# Reshaping a minibinder against a BrnT family toxin

An asparagine sits at the end of a helix in our target, a bacterial BrnT family toxin. Around it lies a surface of hydrophobic side chains, exposed backbone and acidic residues, which a 72-residue minibinder meets with its third and fourth helices. Every structure and outcome here is a prediction, and none rests on a binding measurement.

The target: MLKGELEIDGLFEWWSDKNEANIKKHHYSFKEVEKIFNDPYFYEIYDIEHSDEEQARYFGLGIIEEKCLVLQVSYTEEERIHIITARDATPKEREVYFERLRRAYC

The starting binder: MLEEVLSFFKSKGSPEELIEEVEKVIEEYPDDKIKAIARMYKIVKKFKWKSPEESAEYRQFLIDYAMELQNQ

Backbone model:
């Protein structure tokens, strides 16, 4: 995979080639998905498969108001939030998001 | 440095524990405002809030403020 340049946007960062690939494949830019991290019900899940001793990786589930859809974002957070991928949540992931939301109100 | 962030946290009536954590971060990163804000974001995200909406206001402020600093 070709290395892109590191793009920095406030508290967020990403590789430019990853952002371009994500737009092509999933139709989301990382810039537009930054707002998912402001979802009051944003749900961070430790990614045990892709984490190792050197780096913790996470999945996040949240909604962007304009789309009214649950998205899944993959990222690390050593200093800045380093976005890796972003896509529509699967039906199972949406179920997880709304189950957590239901518990927050119970 | 970062007095505006501390002022925001105090104006919200934040728990003393949270204020102390933020003050420690300011002292720890005197020369790197963005790193300080990123650390505060992690603290806010991990803090035990009464409701998720409380956390969102703090997270939004920190994200916006970091953008303002980068664009100076």
């Amino acid at each position: 995979m070709l290395k892109g340049e590191l793009e920095i946007d406030g508290l967020f960062e990403w590789w430019s080639d990853k952002n371009e690939a994500n737009i092509k494949k999933h139709h989301y830019s990382f810039k537009e998905v930054e707002k998912i991290f402001n979802d009051p019900y944003f749900y961070e899940i430790y990614d045990i498969e892709h984490s190792d001793e050197e780096q913790a990786r996470y999945f996040g589930l949240g909604i962007i108001e304009e789309k009214c859809l649950v998205l899944q974002v993959s990222y690390t957070e050593e200093e800045r939030i380093h976005i890796i991928t972003a896509r529509d949540a699967t039906p199972k992931e949406r179920e997880v998001y709304f189950e957590r939301l239901r518990r927050a109100y119970c | 440095m970062l007095e505006e962030v501390l002022s925001f946290f105090k104006s919200k009536g934040s728990p003393e524990e949270l204020i102390e954590e933020v003050e420690k971060v300011i002292e720890e990163y005197p020369d790197d405002k963005i790193k300080a804000i990123a650390r505060m974001y992690k603290i806010v995200k991990k803090f035990k809030w009464k409701s998720p909406e409380e956390s969102a206001e703090y997270r939004q402020f920190l994200i916006d403020y970091a953008m303002e600093l980068q664009n100076q």

## 1. What does Q60->Y do?

Predicted affinity stays about level. The binder's Q60, on helix 4, hydrogen bonds to that asparagine, the target's N38. Tyrosine keeps the contact but gives up the bond, and we keep the starting design.

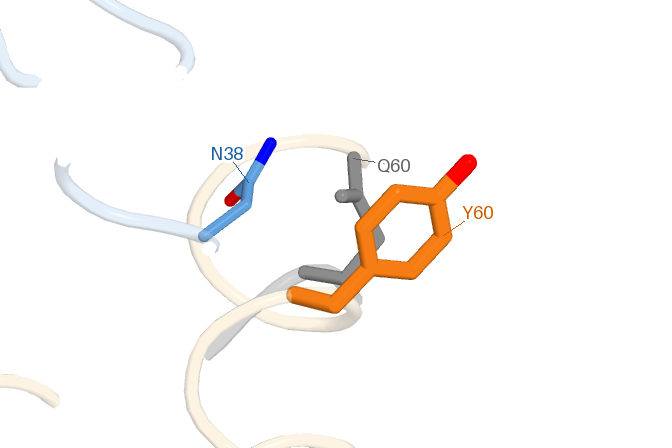
Q60->Y beside the target's N38, with the old side chain gray, the new one orange and target residues blue. These views use one predicted model apiece and draw its polar contacts as dashes; the discussion ignores those that don't recur across predictions.

## 2. How does A38->S/L62->Q/I63->R fare?

The combination is computed to be strongly unfavorable, and no reliable pose emerges. The binder's A38 and L62 only graze the target's L11, while I63 rests against the target's F12. Putting polar groups beside these hydrophobic residues may be costly, but no single change can be blamed.

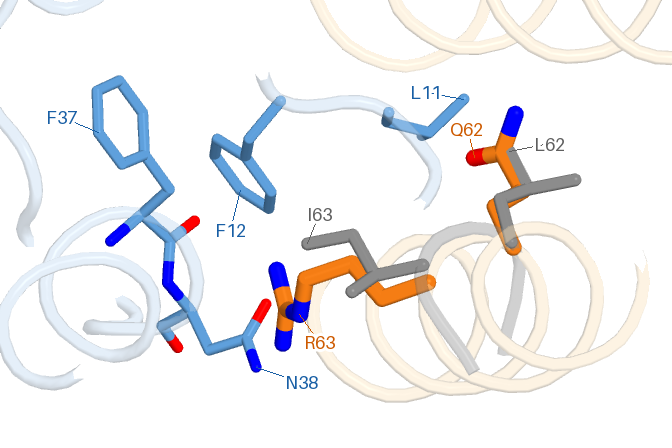
I63->R and L62->Q overlaid on the earlier pose, with the target's L11, F12, F37 and N38.

## 3. What about K45->R/A56->F/Q70->R?

Predicted affinity decreases sharply, again without a trustworthy pose. The binder's K45 had paired with the target's E44 and E77, A56 had touched its P40, and Q70 had hydrogen bonded to its backbone at I8 and G10. All three replacements are larger, so crowding is one possible cause.

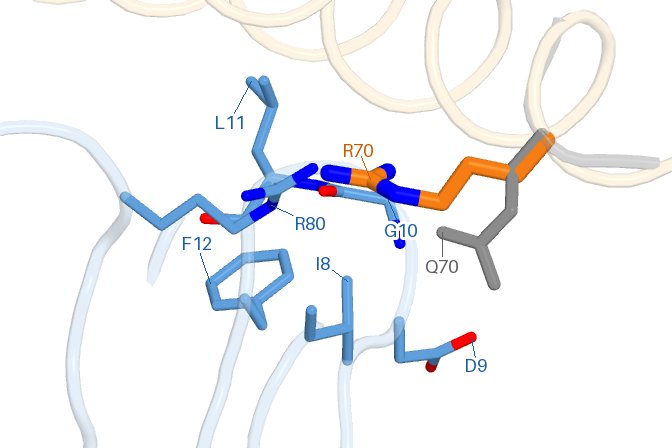
Q70->R overlaid on the earlier pose, near the target's I8, D9, G10 and L11.

## 4. Where does I34->T/A66->V lead?

This pair is computed to be unfavorable. Threonine at binder position 34 loses isoleucine's faint contact with the target's G10 and L11. Valine at 66 touches both, as alanine did, but the binder's Q70 loses its bond to the target's I8 backbone. The branched valine may fit this loop less comfortably, though neither change is tested alone.

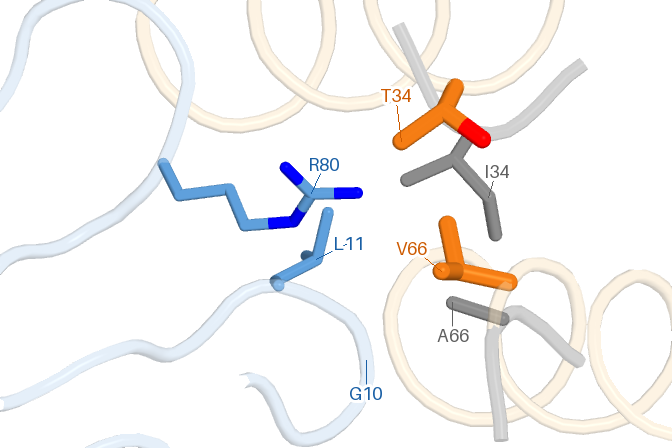
A66->V and I34->T with the target's G10, L11 and R80.

## 5. What happens with K46->R?

Predicted affinity increases, making this the best design so far. The binder's K46, on helix 3, has no steady partner. Arginine forms salt bridges with the target's E44 and E77, and both touches and hydrogen bonds to the target's Y58. Its long reach and broad charged tip plausibly account for the gain in this design.

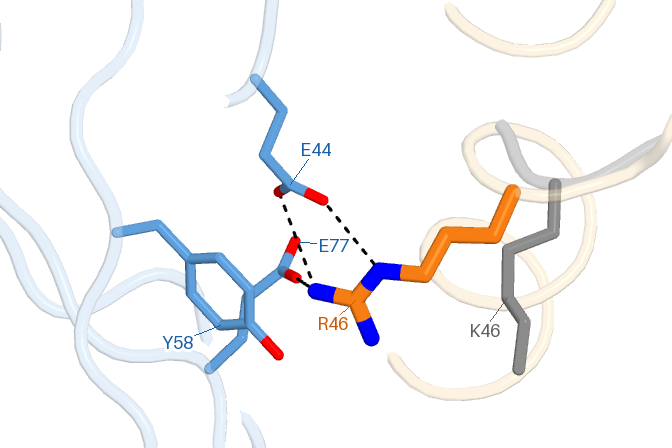
K46->R with the target's E44, Y58 and E77.

## 6. What does I63->Y bring?

The change is computed to be favorable and is carried forward. Isoleucine, on helix 4, touches only the target's F12. Tyrosine keeps that contact, extends to the target's E34, K35 and N38, and hydrogen bonds to E34. A ring with a polar tip seems suited to this boundary between hydrophobic and charged surface.

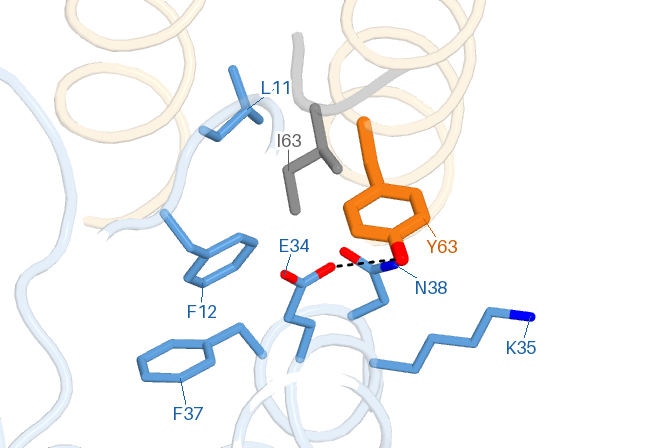
I63->Y among the target's F12, E34, K35 and N38.

## 7. How does I34->Q/Y58->F/Q60->E turn out?

Predicted affinity increases, and all three changes stay. The binder's Q34 only brushes the target's G10 and R80, position 58 has no steady contact before or after, and E60 sits more firmly against the target's N38. The binder's R59 also gains contact with the target's D39 and P40, but other contacts vanish, leaving no clear explanation.

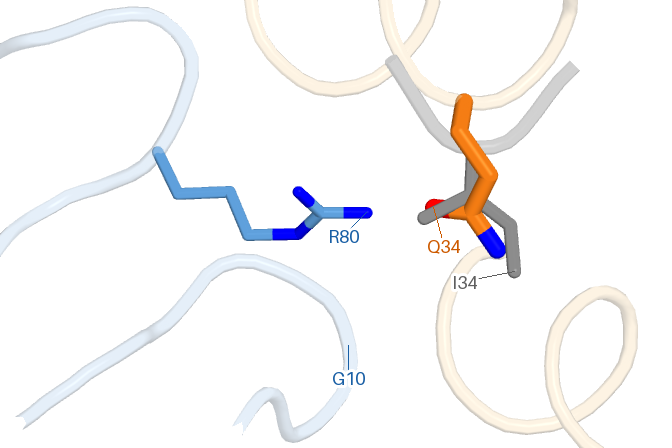
I34->Q beside the target's G10 and R80.

## 8. What comes of A38->S/M67->K?

Together they are computed to be favorable, giving a new best design so far. The binder's S38 adds a hydrogen bond to the target's E79 backbone. At 67, methionine had lain against the target's D9 and G10, whereas lysine forms salt bridges with its D9 and E34, despite the like charge of its K31 nearby.

The binder's Q34 also now bonds to the target's G10 backbone. Either change could contribute, and serine at 38 is evidently tolerated without its round 2 companions.

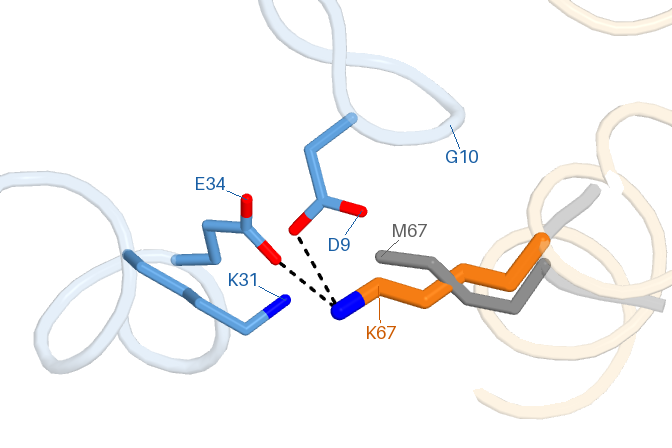
M67->K with the target's D9, G10, K31 and E34.

## 9. What is the effect of I37->V/K42->F?

Predicted affinity hardly moves, and the pair is set aside. Binder position 37 grazes the target's L11 either way. At 42, phenylalanine trades lysine's hydrogen bond to the target's E78 backbone for contact with its R80 and I81, perhaps an even exchange.

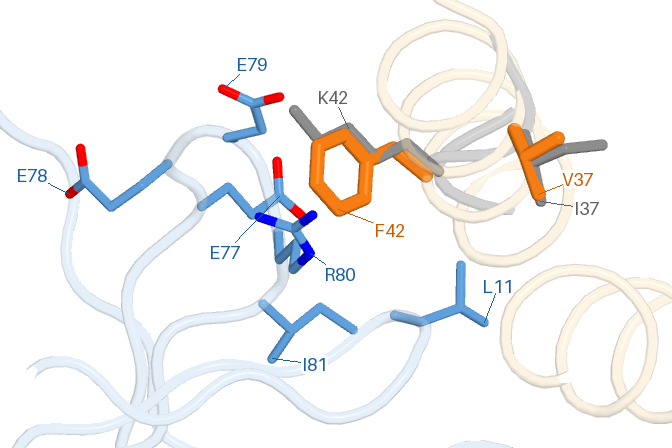
K42->F and I37->V near the target's L11, E77, E78, R80 and I81.

## 10. What does Y63->F do?

Predicted affinity decreases, so tyrosine stays. Without the hydroxyl, the binder's ring loses the target's E34 and K35 and instead touches its L11, F37 and I81, while keeping F12 and N38. The added hydrophobic contact apparently cannot replace the hydrogen bond to E34, which may also hold the ring in position.

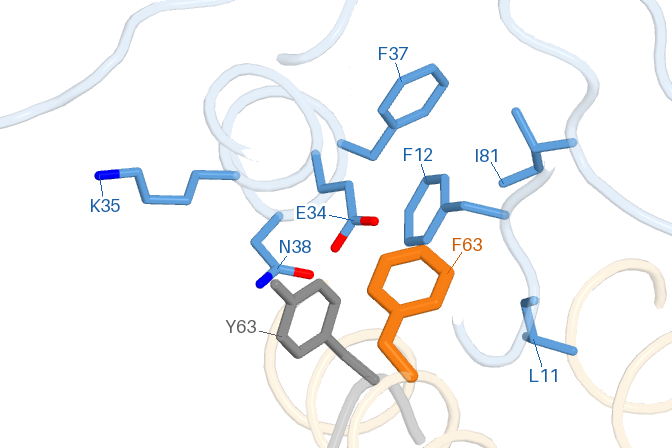
Y63->F among the target's L11, F12, E34, K35, F37, N38 and I81.

## 11. How does R46->K play out?

The reversal is computed to be about neutral and is not adopted. Lysine only skims the target's E77, and arginine's salt bridges with E44 and E77 disappear. Given round 5, this suggests that the value of a contact depends on the rest of the interface, which has since gained other anchors.

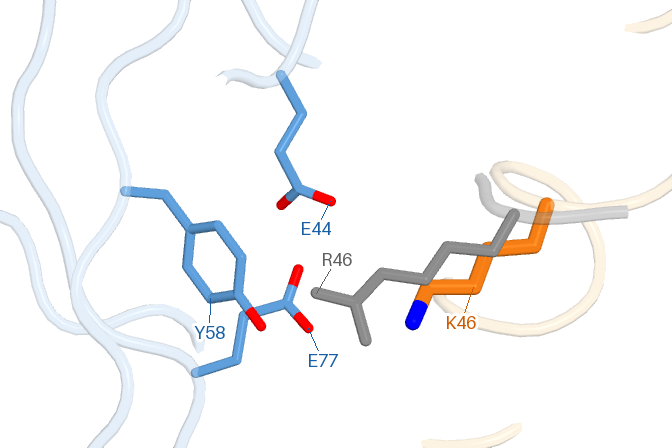
R46->K with the target's E44, Y58 and E77.

## 12. What about K42->F/E57->M?

This pairing is computed to be unfavorable. The binder's F42 makes the same trade as in round 9, and position 57 has no steady target contact with either side chain. The binder's Q34 and S38 lose their bonds to the target's backbone, which may matter, but the contacts do not show which change is responsible.

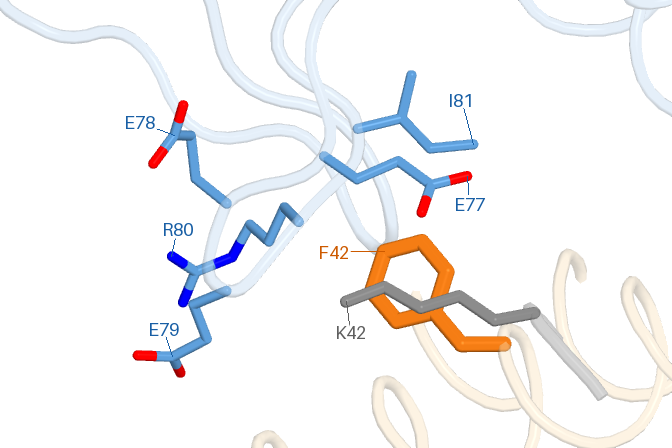
K42->F beside the target's E77, E78, R80 and I81.

## 13. Where does R46->S take us?

Predicted affinity is essentially unchanged, and we keep arginine. Serine makes no steady target contact, and the binder's K45 also loses its salt bridge to the target's E44. As in round 11, the design seems not to depend on position 46 at this stage.

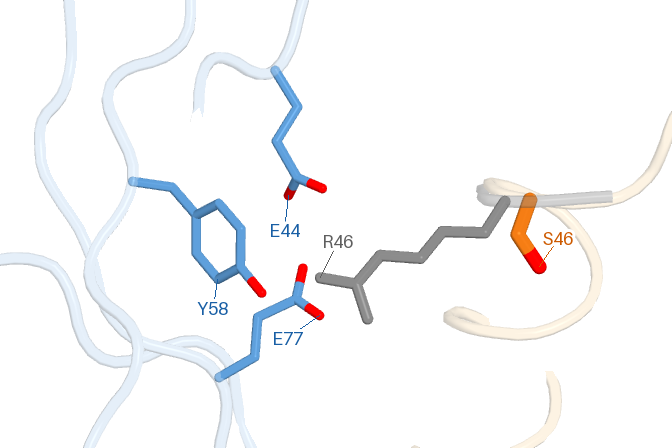
R46->S with the target's E44, Y58 and E77.

## 14. How does K35->L/E60->D/A66->T fare?

A large decrease in predicted affinity follows. The binder's L35 still touches the target's E79, D60 hydrogen bonds to its N38, and T66 still meets its G10 and L11. However, the binder's Q34 and S38 lose their backbone bonds to the target.

Leucine removes a positive charge beside an acidic loop, and threonine echoes round 4 by putting a branched side chain at 66. Both are plausible costs, but neither is isolated.

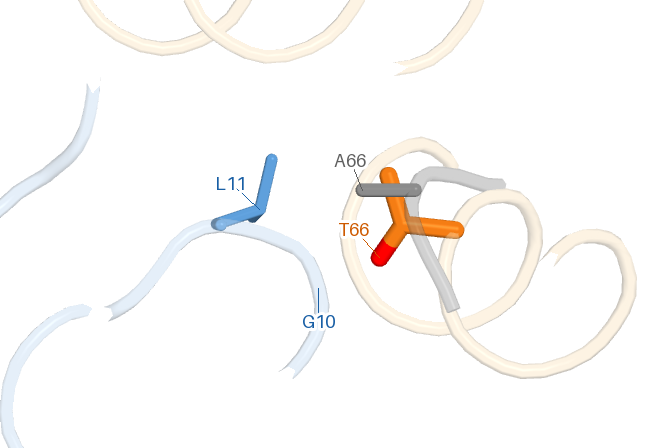
A66->T against the target's G10 and L11.

## 15. What happens with K33->S/E53->H/R59->K?

The set is computed to be unfavorable. Binder position 33 has no steady contact either way, and lysine at 59 preserves arginine's hydrogen bonds to the target's F37 and D39 backbone. Histidine at 53 loses glutamate's hydrogen bonds to the target's Y41 and Y105. That is the most visible loss at the changed positions, though not a proven cause.

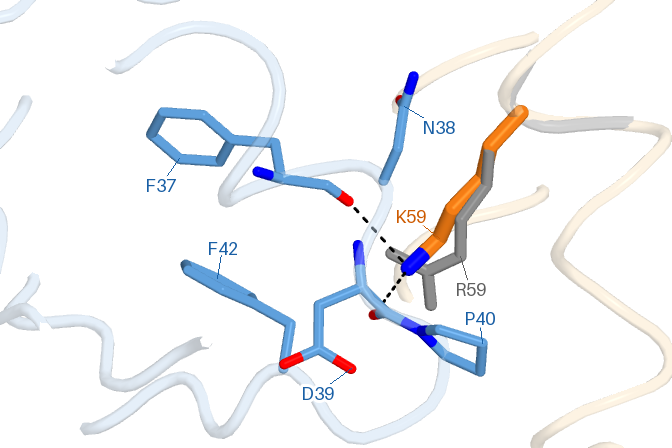
R59->K near the target's F37, N38, D39 and P40.

## 16. What does K42->H do?

Predicted affinity holds roughly steady, and lysine stays. Histidine keeps the contact with the target's E77 and adds I81, but gives up the bond to the E78 backbone. As in round 9, ring contact may offset the lost bond.

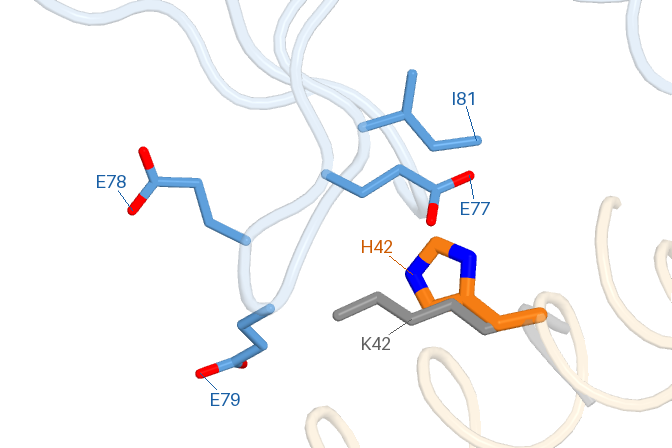
K42->H with the target's E77, E78, E79 and I81.

## What does this target want from a binder?

The best design overall comes from round 8 and carries I34->Q/A38->S/K46->R/Y58->F/Q60->E/I63->Y/M67->K. Its predicted affinity is far higher than that of the starting binder, and its interface is modelled with confidence.

The final binder: MLEEVLSFFKSKGSPEELIEEVEKVIEEYPDDKQKAISRMYKIVKRFKWKSPEESAEFREFLYDYAKELQNQ

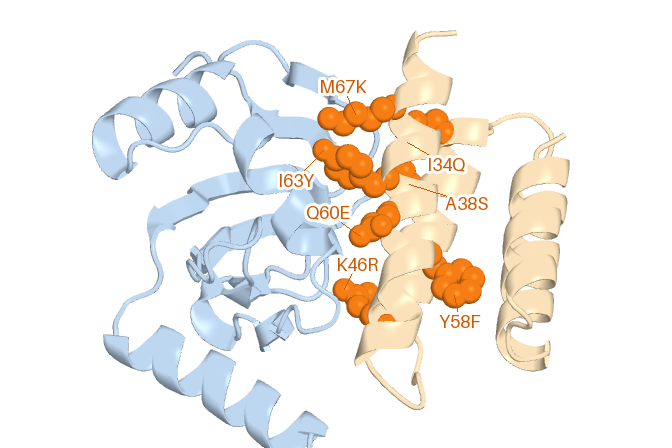
The final complex, with the target pale blue, the binder pale orange and side chains that differ from the start as orange spheres.

The predictions most clearly favor tyrosine at binder position 63, where its ring meets the target's F12 and its hydroxyl reaches the target's E34. The binder's Y41, never varied, similarly combines contact with the target's L11, F37 and I81 with a hydrogen bond to N38.

Around these rings, the favored design offers hydrogen bond partners to exposed target backbone: the binder's Q34 and Q70 at G10, S38 at E79, and R59 at F37 and D39. The binder's E53 engages the target's Y41 and Y105. Positive side chains face the acidic patches, with the binder's K67 at the target's D9 and E34, and K45 and R46 at its E44 and E77. Position 46 is forgiving in the final design, and 42 can accept a ring.

The predictions argue against removing the hydroxyl at 63. More tentatively, because these changes came in groups, they favor keeping alanine at binder positions 56 and 66, leucine at 62, lysine at 35 and glutamate at 53.